The starting design was a 116-residue nanobody that set all three of its CDR loops against a largely helical face of its target, a Zf-HC2 domain-containing protein from Streptomyces. All structures and binding effects described here were computed by a prediction model, not measured in a laboratory.

Target sequence: MEIPMVMPPDEPRPESGAYVLGILEPAETADFESHLVTCWICLEEVHSLGEIKRMLDWLLHRRPDPGGHWP

Starting design: EVKLVESGGGLVQPGGSLRLSCAASGSISSFLAMGWYRQTPGKQRDLVADITSVGLTRYGDSVKGRFTISRDNTKNTVYLQMNSLKPEDTAVYYCYGKISAENEYWGQGTQVTVSS

The two are predicted to dock like this:
């Protein structure tokens, strides 16, 4: 990937799965979220894994919280 | 074929408010992020605000605290509430929708003019 020399490249981080599953500690979540706003690669991974988790929850007859975080 | 349609621009006095809307139509059902950049003649586009598919938001430094981005969960639509407008906010505001790490769609732009 060719990136302008003015901005350093974002590097993918391994936390996307744990983030989607909601198992990161609060400080780890906040740190990863600050990365997510600057890294499209990680955001795409989180989005894709989130879609997979939603489909698995559907197949296992799980219901999302009635409070409405379902996309 | 995805189309992004902006609306809500116009002429407003300093200190006034406007609300921009951007609606996506076509066959794509979700975006990694949607939001706005703005451009003045002779300058590069600057981030105004965007909102990601997980609800995280970004704001440009010059609009933080004055502009609020939100999205309609029932549609691929985002809104930009622009309060306390200043002459330096005058620009063409372009909606964008990020569909992957490498690809995005852009709207045609809507003019916002802040002048007494």
């Amino acid at each position: 990937m060719e990136i302008p020399m003015v901005m350093p490249p974002d590097e993918p981080r391994p936390e996307s799965g744990a983030y989607v599953l909601g198992i990161l500690e609060p400080a780890e979540t906040a740190d990863f979220e600050s990365h997510l706003v600057t890294c499209w690669i990680c955001l795409e991974e989180v989005h894709s894994l989130g879609e997979i988790k939603r489909m698995l929850d559907w197949l296992l007859h799980r219901r999302p919280d009635p409070g409405g975080h379902w996309p | 074929e995805v189309k992004l349609v902006e609306s809500g621009g116009g002429l407003v006095q300093p200190g006034g408010s406007l609300r921009l809307s951007c609606a996506a139509s076509g066959s794509i059902s979700s975006f990694l992020a949607m939001g706005w950049y703005r451009q003045t003649p002779g300058k590069q586009r600057d981030l105004v605000a965007d909102i990601t598919s997980v609800g995280l938001t970004r704001y440009g430094d010059s609009v933080k605290g004055r502009f609020t981005i939100s999205r309609d969960n029932t549609k691929n639509t985002v809104y930009l509430q622009m309060n306390s407008l200043k002459p330096e906010d005058t620009a063409v505001y372009y909606c964008y929708g990020k569909i992957s790490a490498e690809n995005e769609y852009w709207g045609q732009g809507t003019q916002v003019t802040v002048s007494s």

Residues are numbered sequentially along each chain. In CDR1, S30 hydrogen-bonded to target H47, L32 lay against target L43, E44 and H47, and A33 met target W40. In CDR2, T52 touched target L43, L56 covered target E33, L36 and V37, and R58 leaned on V37 while hydrogen-bonding to its backbone. In CDR3, K98 rested on target W40, and A101 sat against target W40 and I41, with a backbone hydrogen bond to E44. Each new design added several swaps to the baseline, the best design up to that point.

With D50F, K98R and S100T, the predicted association with the target improved. D50 had only grazed target W40, whereas F50 settled against M7, V37 and W40. Trading a carboxylate for an aromatic ring suited this nonpolar patch and plausibly helped, although no swap was tested alone. R98 kept the contact with target W40, T100 stayed at the fringe of target E44, and binder S30 lost its hydrogen bond. All three swaps entered the baseline.

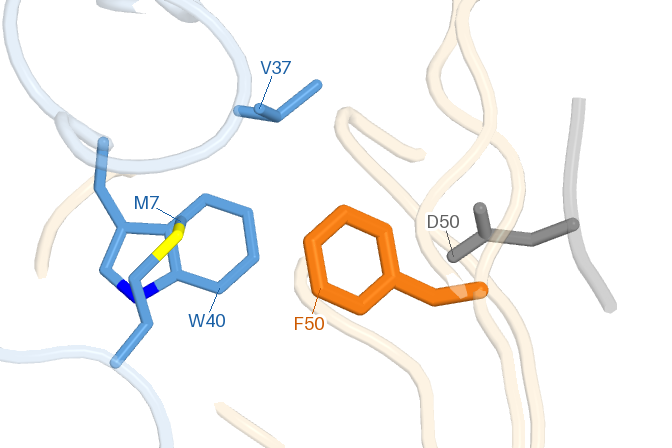
D50F beside target M7, V37 and W40, with the old side chain in gray, the new one in orange and target residues in blue. The close-ups each come from a single predicted structure, whose polar contacts are dashed; some don't hold up in repeat predictions, and the text doesn't count them.

V54I, I99L and A101P together were modelled as affinity-enhancing. One carbon larger than valine, I54 made full contact with target Y19, L43 and V46, which V54 had scarcely reached. Position 99 stayed off the interface. P101 still lay against target W40, I41 and E44, but proline has no amide hydrogen, and the backbone bond to E44 disappeared. Better hydrophobic packing may have outweighed that loss. This design became the baseline.

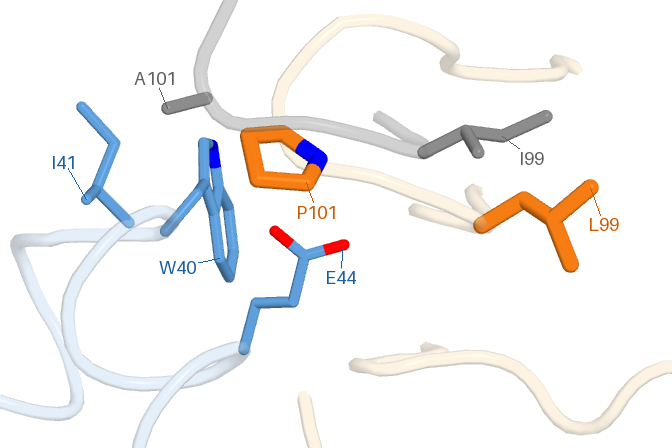
A101P and I99L, shown with target W40, I41 and E44.

In terms of predicted binding, S53N, L56H and R98L were a long step backward. The binder could not be placed reliably, so only the old contacts offered clues. S53 had hydrogen-bonded to target H47, L56 had covered target E33, L36 and V37, and R98 had rested on target W40. Disturbing any of the three could have been responsible, and the baseline stood.

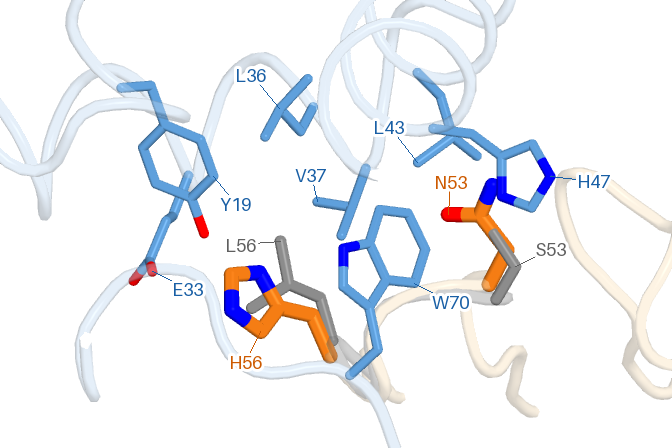
L56H and S53N laid onto the earlier design's pose, with target residues including E33, L36, V37 and H47.

S53I, G55D, P101A and E102R were computed to be favorable for binding. I53 gave up serine's hydrogen bond to target H47 but still lay against that residue, while the return to A101 restored the backbone bond to target E44. Positions 55 and 102 made no lasting contact before or after, and binder I54 lost its contact with target V46. The recovered bond and a larger nonpolar surface beside H47 were both plausible contributors. All four swaps were carried forward.

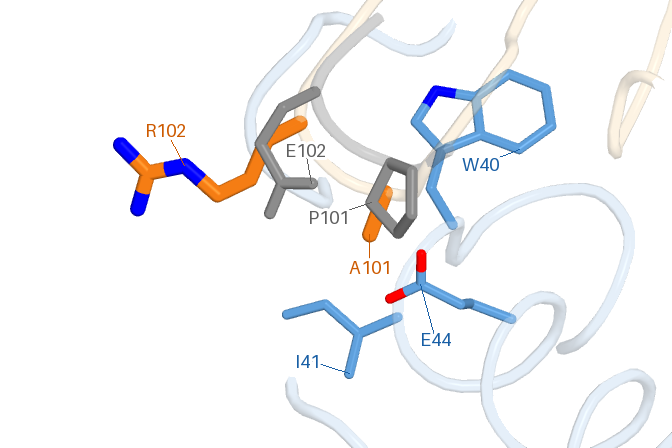
P101A and E102R, shown with target W40, I41 and E44.

Against this baseline, the design with L32M, T52Y, L56Q and R58Q was predicted to bind far more weakly. No dependable arrangement of the complex emerged. A tyrosine may have been too large for the place where T52 met target L43, and the glutamines replaced both a hydrophobic contact and a hydrogen-bonding arginine at target V37. The part played by M32 could not be separated out, and no swap was kept.

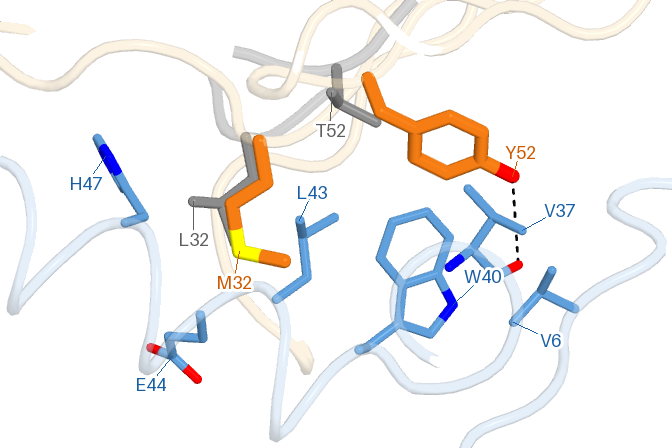
L32M and T52Y, with target residues including W40, L43, E44 and H47.

With F50L, I54W and E104F, the modelled association deteriorated sharply. L50 kept target V37 but no longer reached W40. The bulky W54 spread over target L36, L43, V46, H47 and W70 while leaving Y19, and position 104 lost its faint touch on target V6. The binder shifted: T52 gained target V37 and R58 bonded to target S34, but A33 left target W40 and L56 left target L36 and V37. The new contacts apparently did not repay those displaced, and the design was dropped.

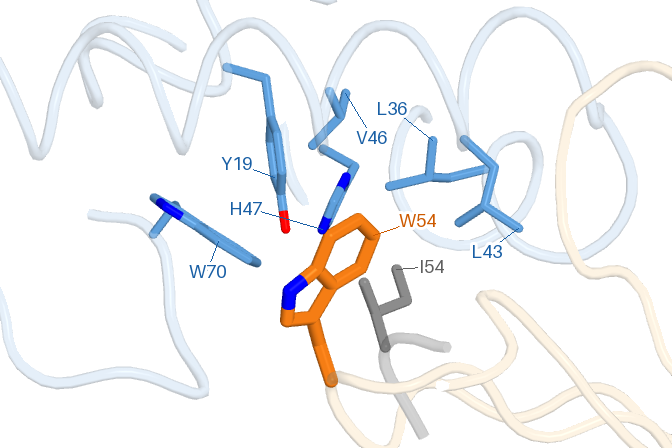
I54W among target Y19, L36, L43, V46, H47 and W70.

The prediction marked I54F, R58A and T100R as strongly affinity-reducing. Like tryptophan, F54 left target Y19, lying instead against L43, V46 and H47. A58 still touched target V37, but a methyl group could not supply arginine's hydrogen bond. Although R100 gained a fuller contact with target E44, the binder moved, and its Y96 lost a contact with target W40 that the baseline had. The swaps were discarded.

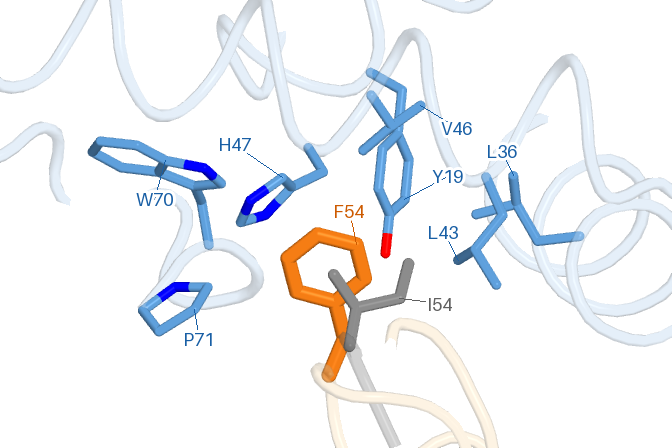
I54F, with target residues including Y19, L43, V46 and H47.

For computed binding, I54Y, T100H and R102W were a large setback. Y54 touched target L43, V46 and H47 and hydrogen-bonded to H47, H100 bonded to target E44, and W102 brushed target I41. Added hydrogen bonds thus did not guarantee a gain, perhaps because polar groups must shed water to form them. Once again an aromatic ring at binder position 54 had given up target Y19. The baseline was unchanged.

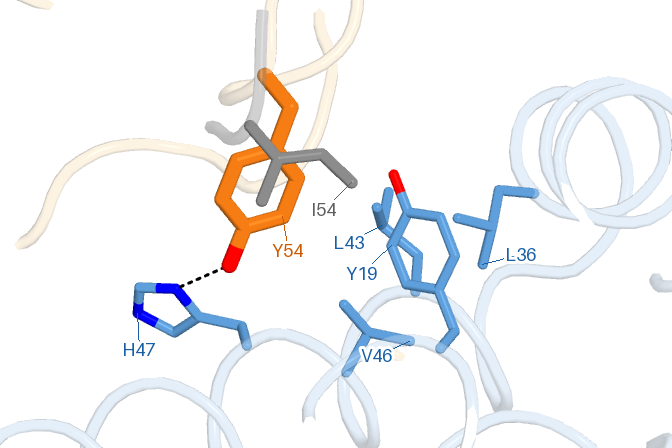
I54Y beside target Y19, L36, L43, V46 and H47.

L56H, R98A and R102H were predicted to be highly unfavorable for binding, and were not kept. The model found no trustworthy placement. Since R102 had made no stable contact, suspicion fell on the other swaps: histidine brought a polar ring to the position facing target L36 and V37, and alanine removed most of the side chain that had lain against target W40.

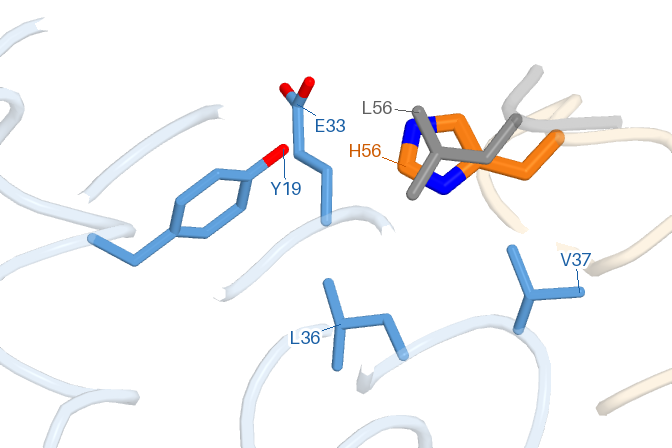
L56H, shown with target Y19, E33, L36 and V37.

Compared with the baseline, I54L, L56N and R98Q gave much weaker predicted binding. L54 held target L43 but not Y19, suggesting that isoleucine's branching mattered as well as its size. N56 retained only a glancing touch on target V37, where leucine had spanned E33, L36 and V37. Q98 stayed against target W40 and even added a hydrogen bond to it. Lost CDR2 packing was the likelier cause, and the design was set aside.

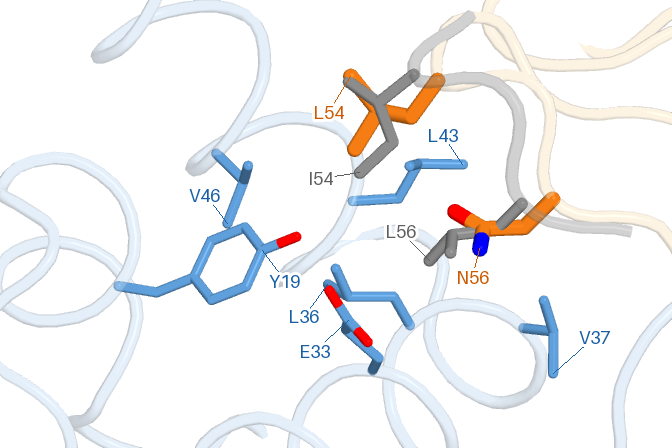
I54L and L56N, with target residues including Y19, L36, V37 and L43.

With L32K, T52V, Y96D and T100H, the computed association fell away steeply, and the baseline remained. The binder's position became uncertain. L32 had lain across target L43, E44 and H47, and Y96 against target W40. Both were now charged residues, which are costly to bury, although the other two swaps could not be cleared.

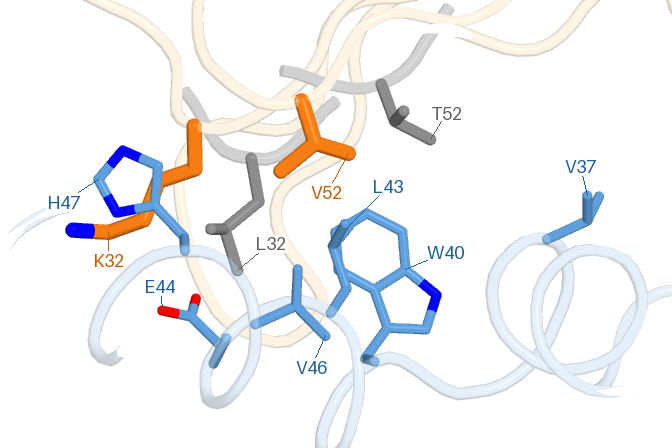
L32K and T52V, with target residues including W40, L43, E44 and H47.

L32M, I53L, Y96E and R98I registered as severely affinity-reducing in the model, which could not settle on a complex. The first two swaps reshaped hydrophobic side chains that had met target H47. The others altered two neighbors of target W40, exchanging a ring for a carboxylate and a long cation for a short, branched group. Either site could have suffered, and none of the swaps was retained.

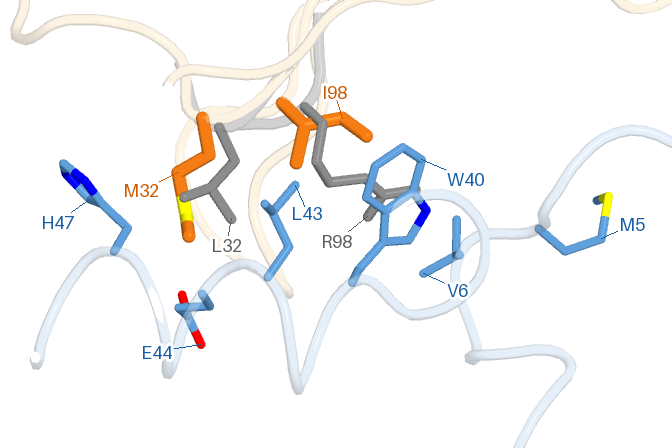
L32M and R98I laid onto the earlier design's pose, with target residues including W40, L43, E44 and H47.

In terms of expected binding, I53V, T57P, A101P and E104D were a step backward. V53 still met target H47 and P57 still skimmed target V37, but P101 again forfeited the backbone bond to target E44, and D104 lost the faint contact with target V6. The binder shifted, its I54 gaining target V46 and its Y96 leaving target W40. Because P101 had also appeared in an improved design, the missing bond was at most a tentative explanation. The baseline stayed.

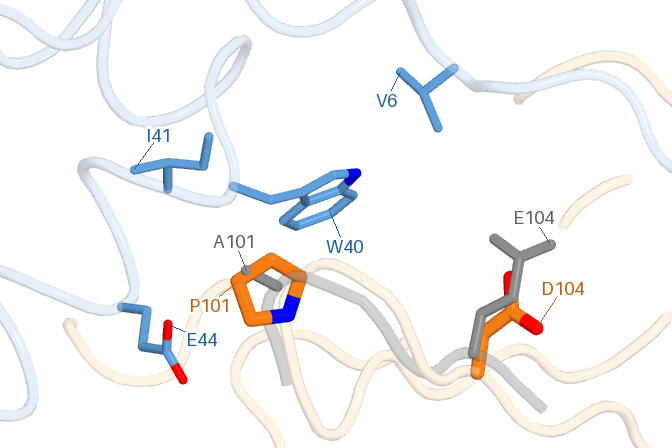
A101P and E104D, shown with target V6, W40, I41 and E44.

I54S, T57V, R98K and A101V were modelled as very unfavorable for binding. The small, polar S54 made no stable contact where isoleucine had bridged target Y19 and L43. V57 remained marginal, K98 kept target W40, and V101 kept its packing but lost the bond to target E44. Elsewhere, binder L32 left target H47 and binder Q44 met target P4. The losses at positions 54 and 101 seemed the likeliest causes, and the swaps were rejected.

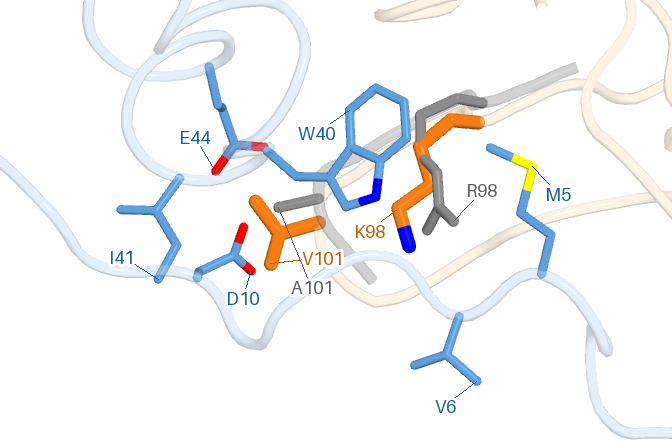
A101V and R98K, with target residues including W40, I41 and E44.

Set against the baseline, T52S, I53V and R58T made predicted binding far weaker. The shortened side chains still reached target L43, H47 and V37, respectively. However, T58 lacked arginine's hydrogen bond to the V37 backbone, and binder F50 also lost touch with that residue. As with R58A, this suggested that arginine's reach mattered, though these modest contact changes did not clearly explain so large a fall. The design was dropped.

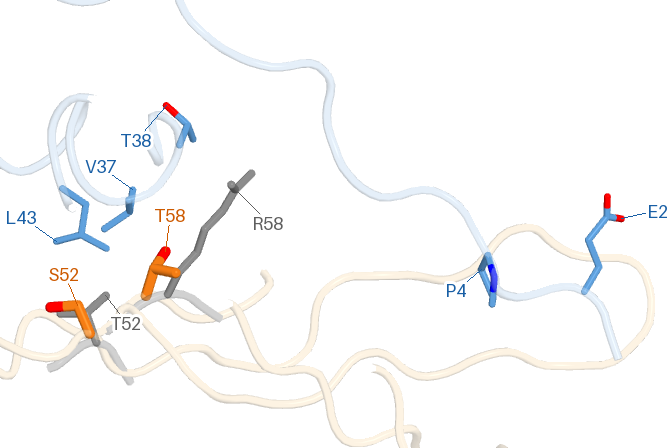
R58T and T52S, with target residues including V37, T38 and L43.

With L56A, R102F and E104L, the expected association worsened greatly, leaving the baseline in place. No reliable binding geometry was found. R102 and E104 had made little or no contact, so the simplest reading was that alanine could not replace leucine across target E33, L36 and V37. An indirect effect of making two charged CDR3 residues hydrophobic also remained possible.

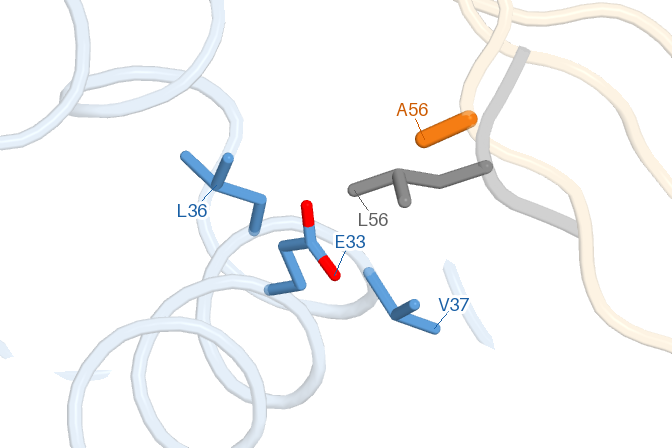
L56A beside target E33, L36 and V37.

L32P, L56A, T100I and E104M were classed by the prediction as heavily affinity-reducing. The complex was again too uncertain to interpret. Positions 100 and 104 had been peripheral, but both leucines had made broad contacts. Proline may also have distorted CDR1 where it faced target L43, E44 and H47. Nothing was carried forward.

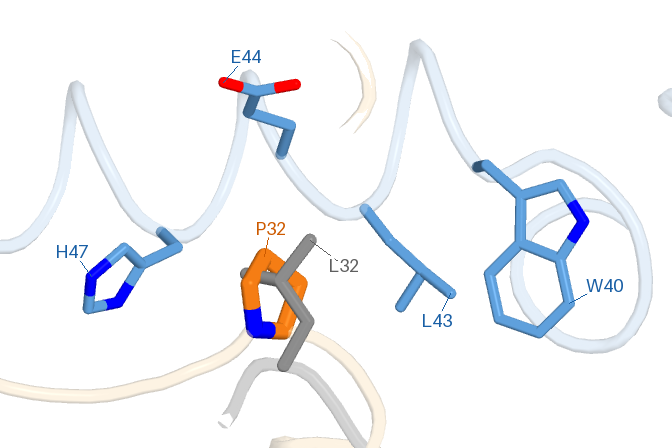
L32P, shown with target W40, L43, E44 and H47.

For modelled binding, R58A, R98G and R102D were a major retreat from the baseline, and were not adopted. The binder had no well-defined position. The swaps removed the side chain that had bonded to the backbone of target V37 and another that had rested on target W40. Losing three positive charges and adding a negative one may also have been a poor match for this acidic target.

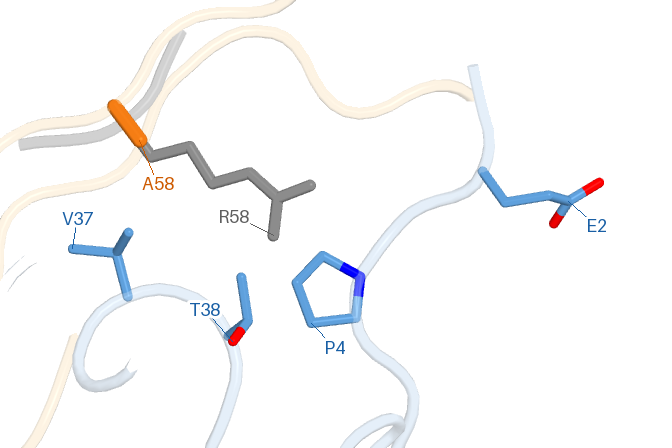
R58A laid onto the earlier design's pose, with target E2, P4, V37 and T38.

The best design overall was therefore the one completed by S53I, G55D, P101A and E102R. It differed from the start by D50F, S53I, V54I, G55D, K98R, I99L, S100T and E102R, and was predicted to bind far better, through a confidently modelled interface.

Final design: EVKLVESGGGLVQPGGSLRLSCAASGSISSFLAMGWYRQTPGKQRDLVAFITIIDLTRYGDSVKGRFTISRDNTKNTVYLQMNSLKPEDTAVYYCYGRLTARNEYWGQGTQVTVSS

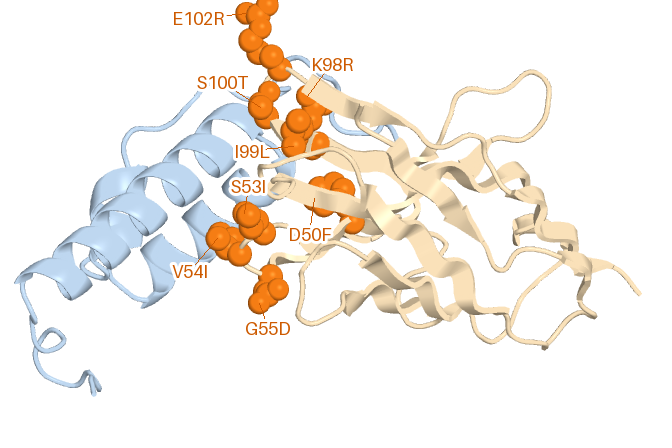
The whole final complex, with the target in pale blue, the binder in pale orange and side chains that differ from the start as orange spheres.

The predictions favored a closely fitted, mostly hydrophobic cover for the target's helical face, although grouped swaps left each residue's share an inference. Target W40 was best surrounded by the binder's aromatic F50 and Y96, small A33 and A101, and long R98. Aliphatic side chains suited the neighboring surface: L32 and I53 at target H47, I54 between target Y19 and L43, and L56 over target L36 and V37, with a compact T52 beside L43. Two hydrogen bonds completed the preferred arrangement, one from the R58 side chain to the backbone of target V37 and one from the A101 backbone to target E44.

The predictions disfavored designs that replaced I54 with an aromatic residue, leucine or serine, all of which lost target Y19. They also went against designs that shortened L56 or made it polar, replaced L32, put an acid at position 96, or gave up R58 or R98. Preserving this fit was favored over adding bulk or hydrogen bonds at its expense.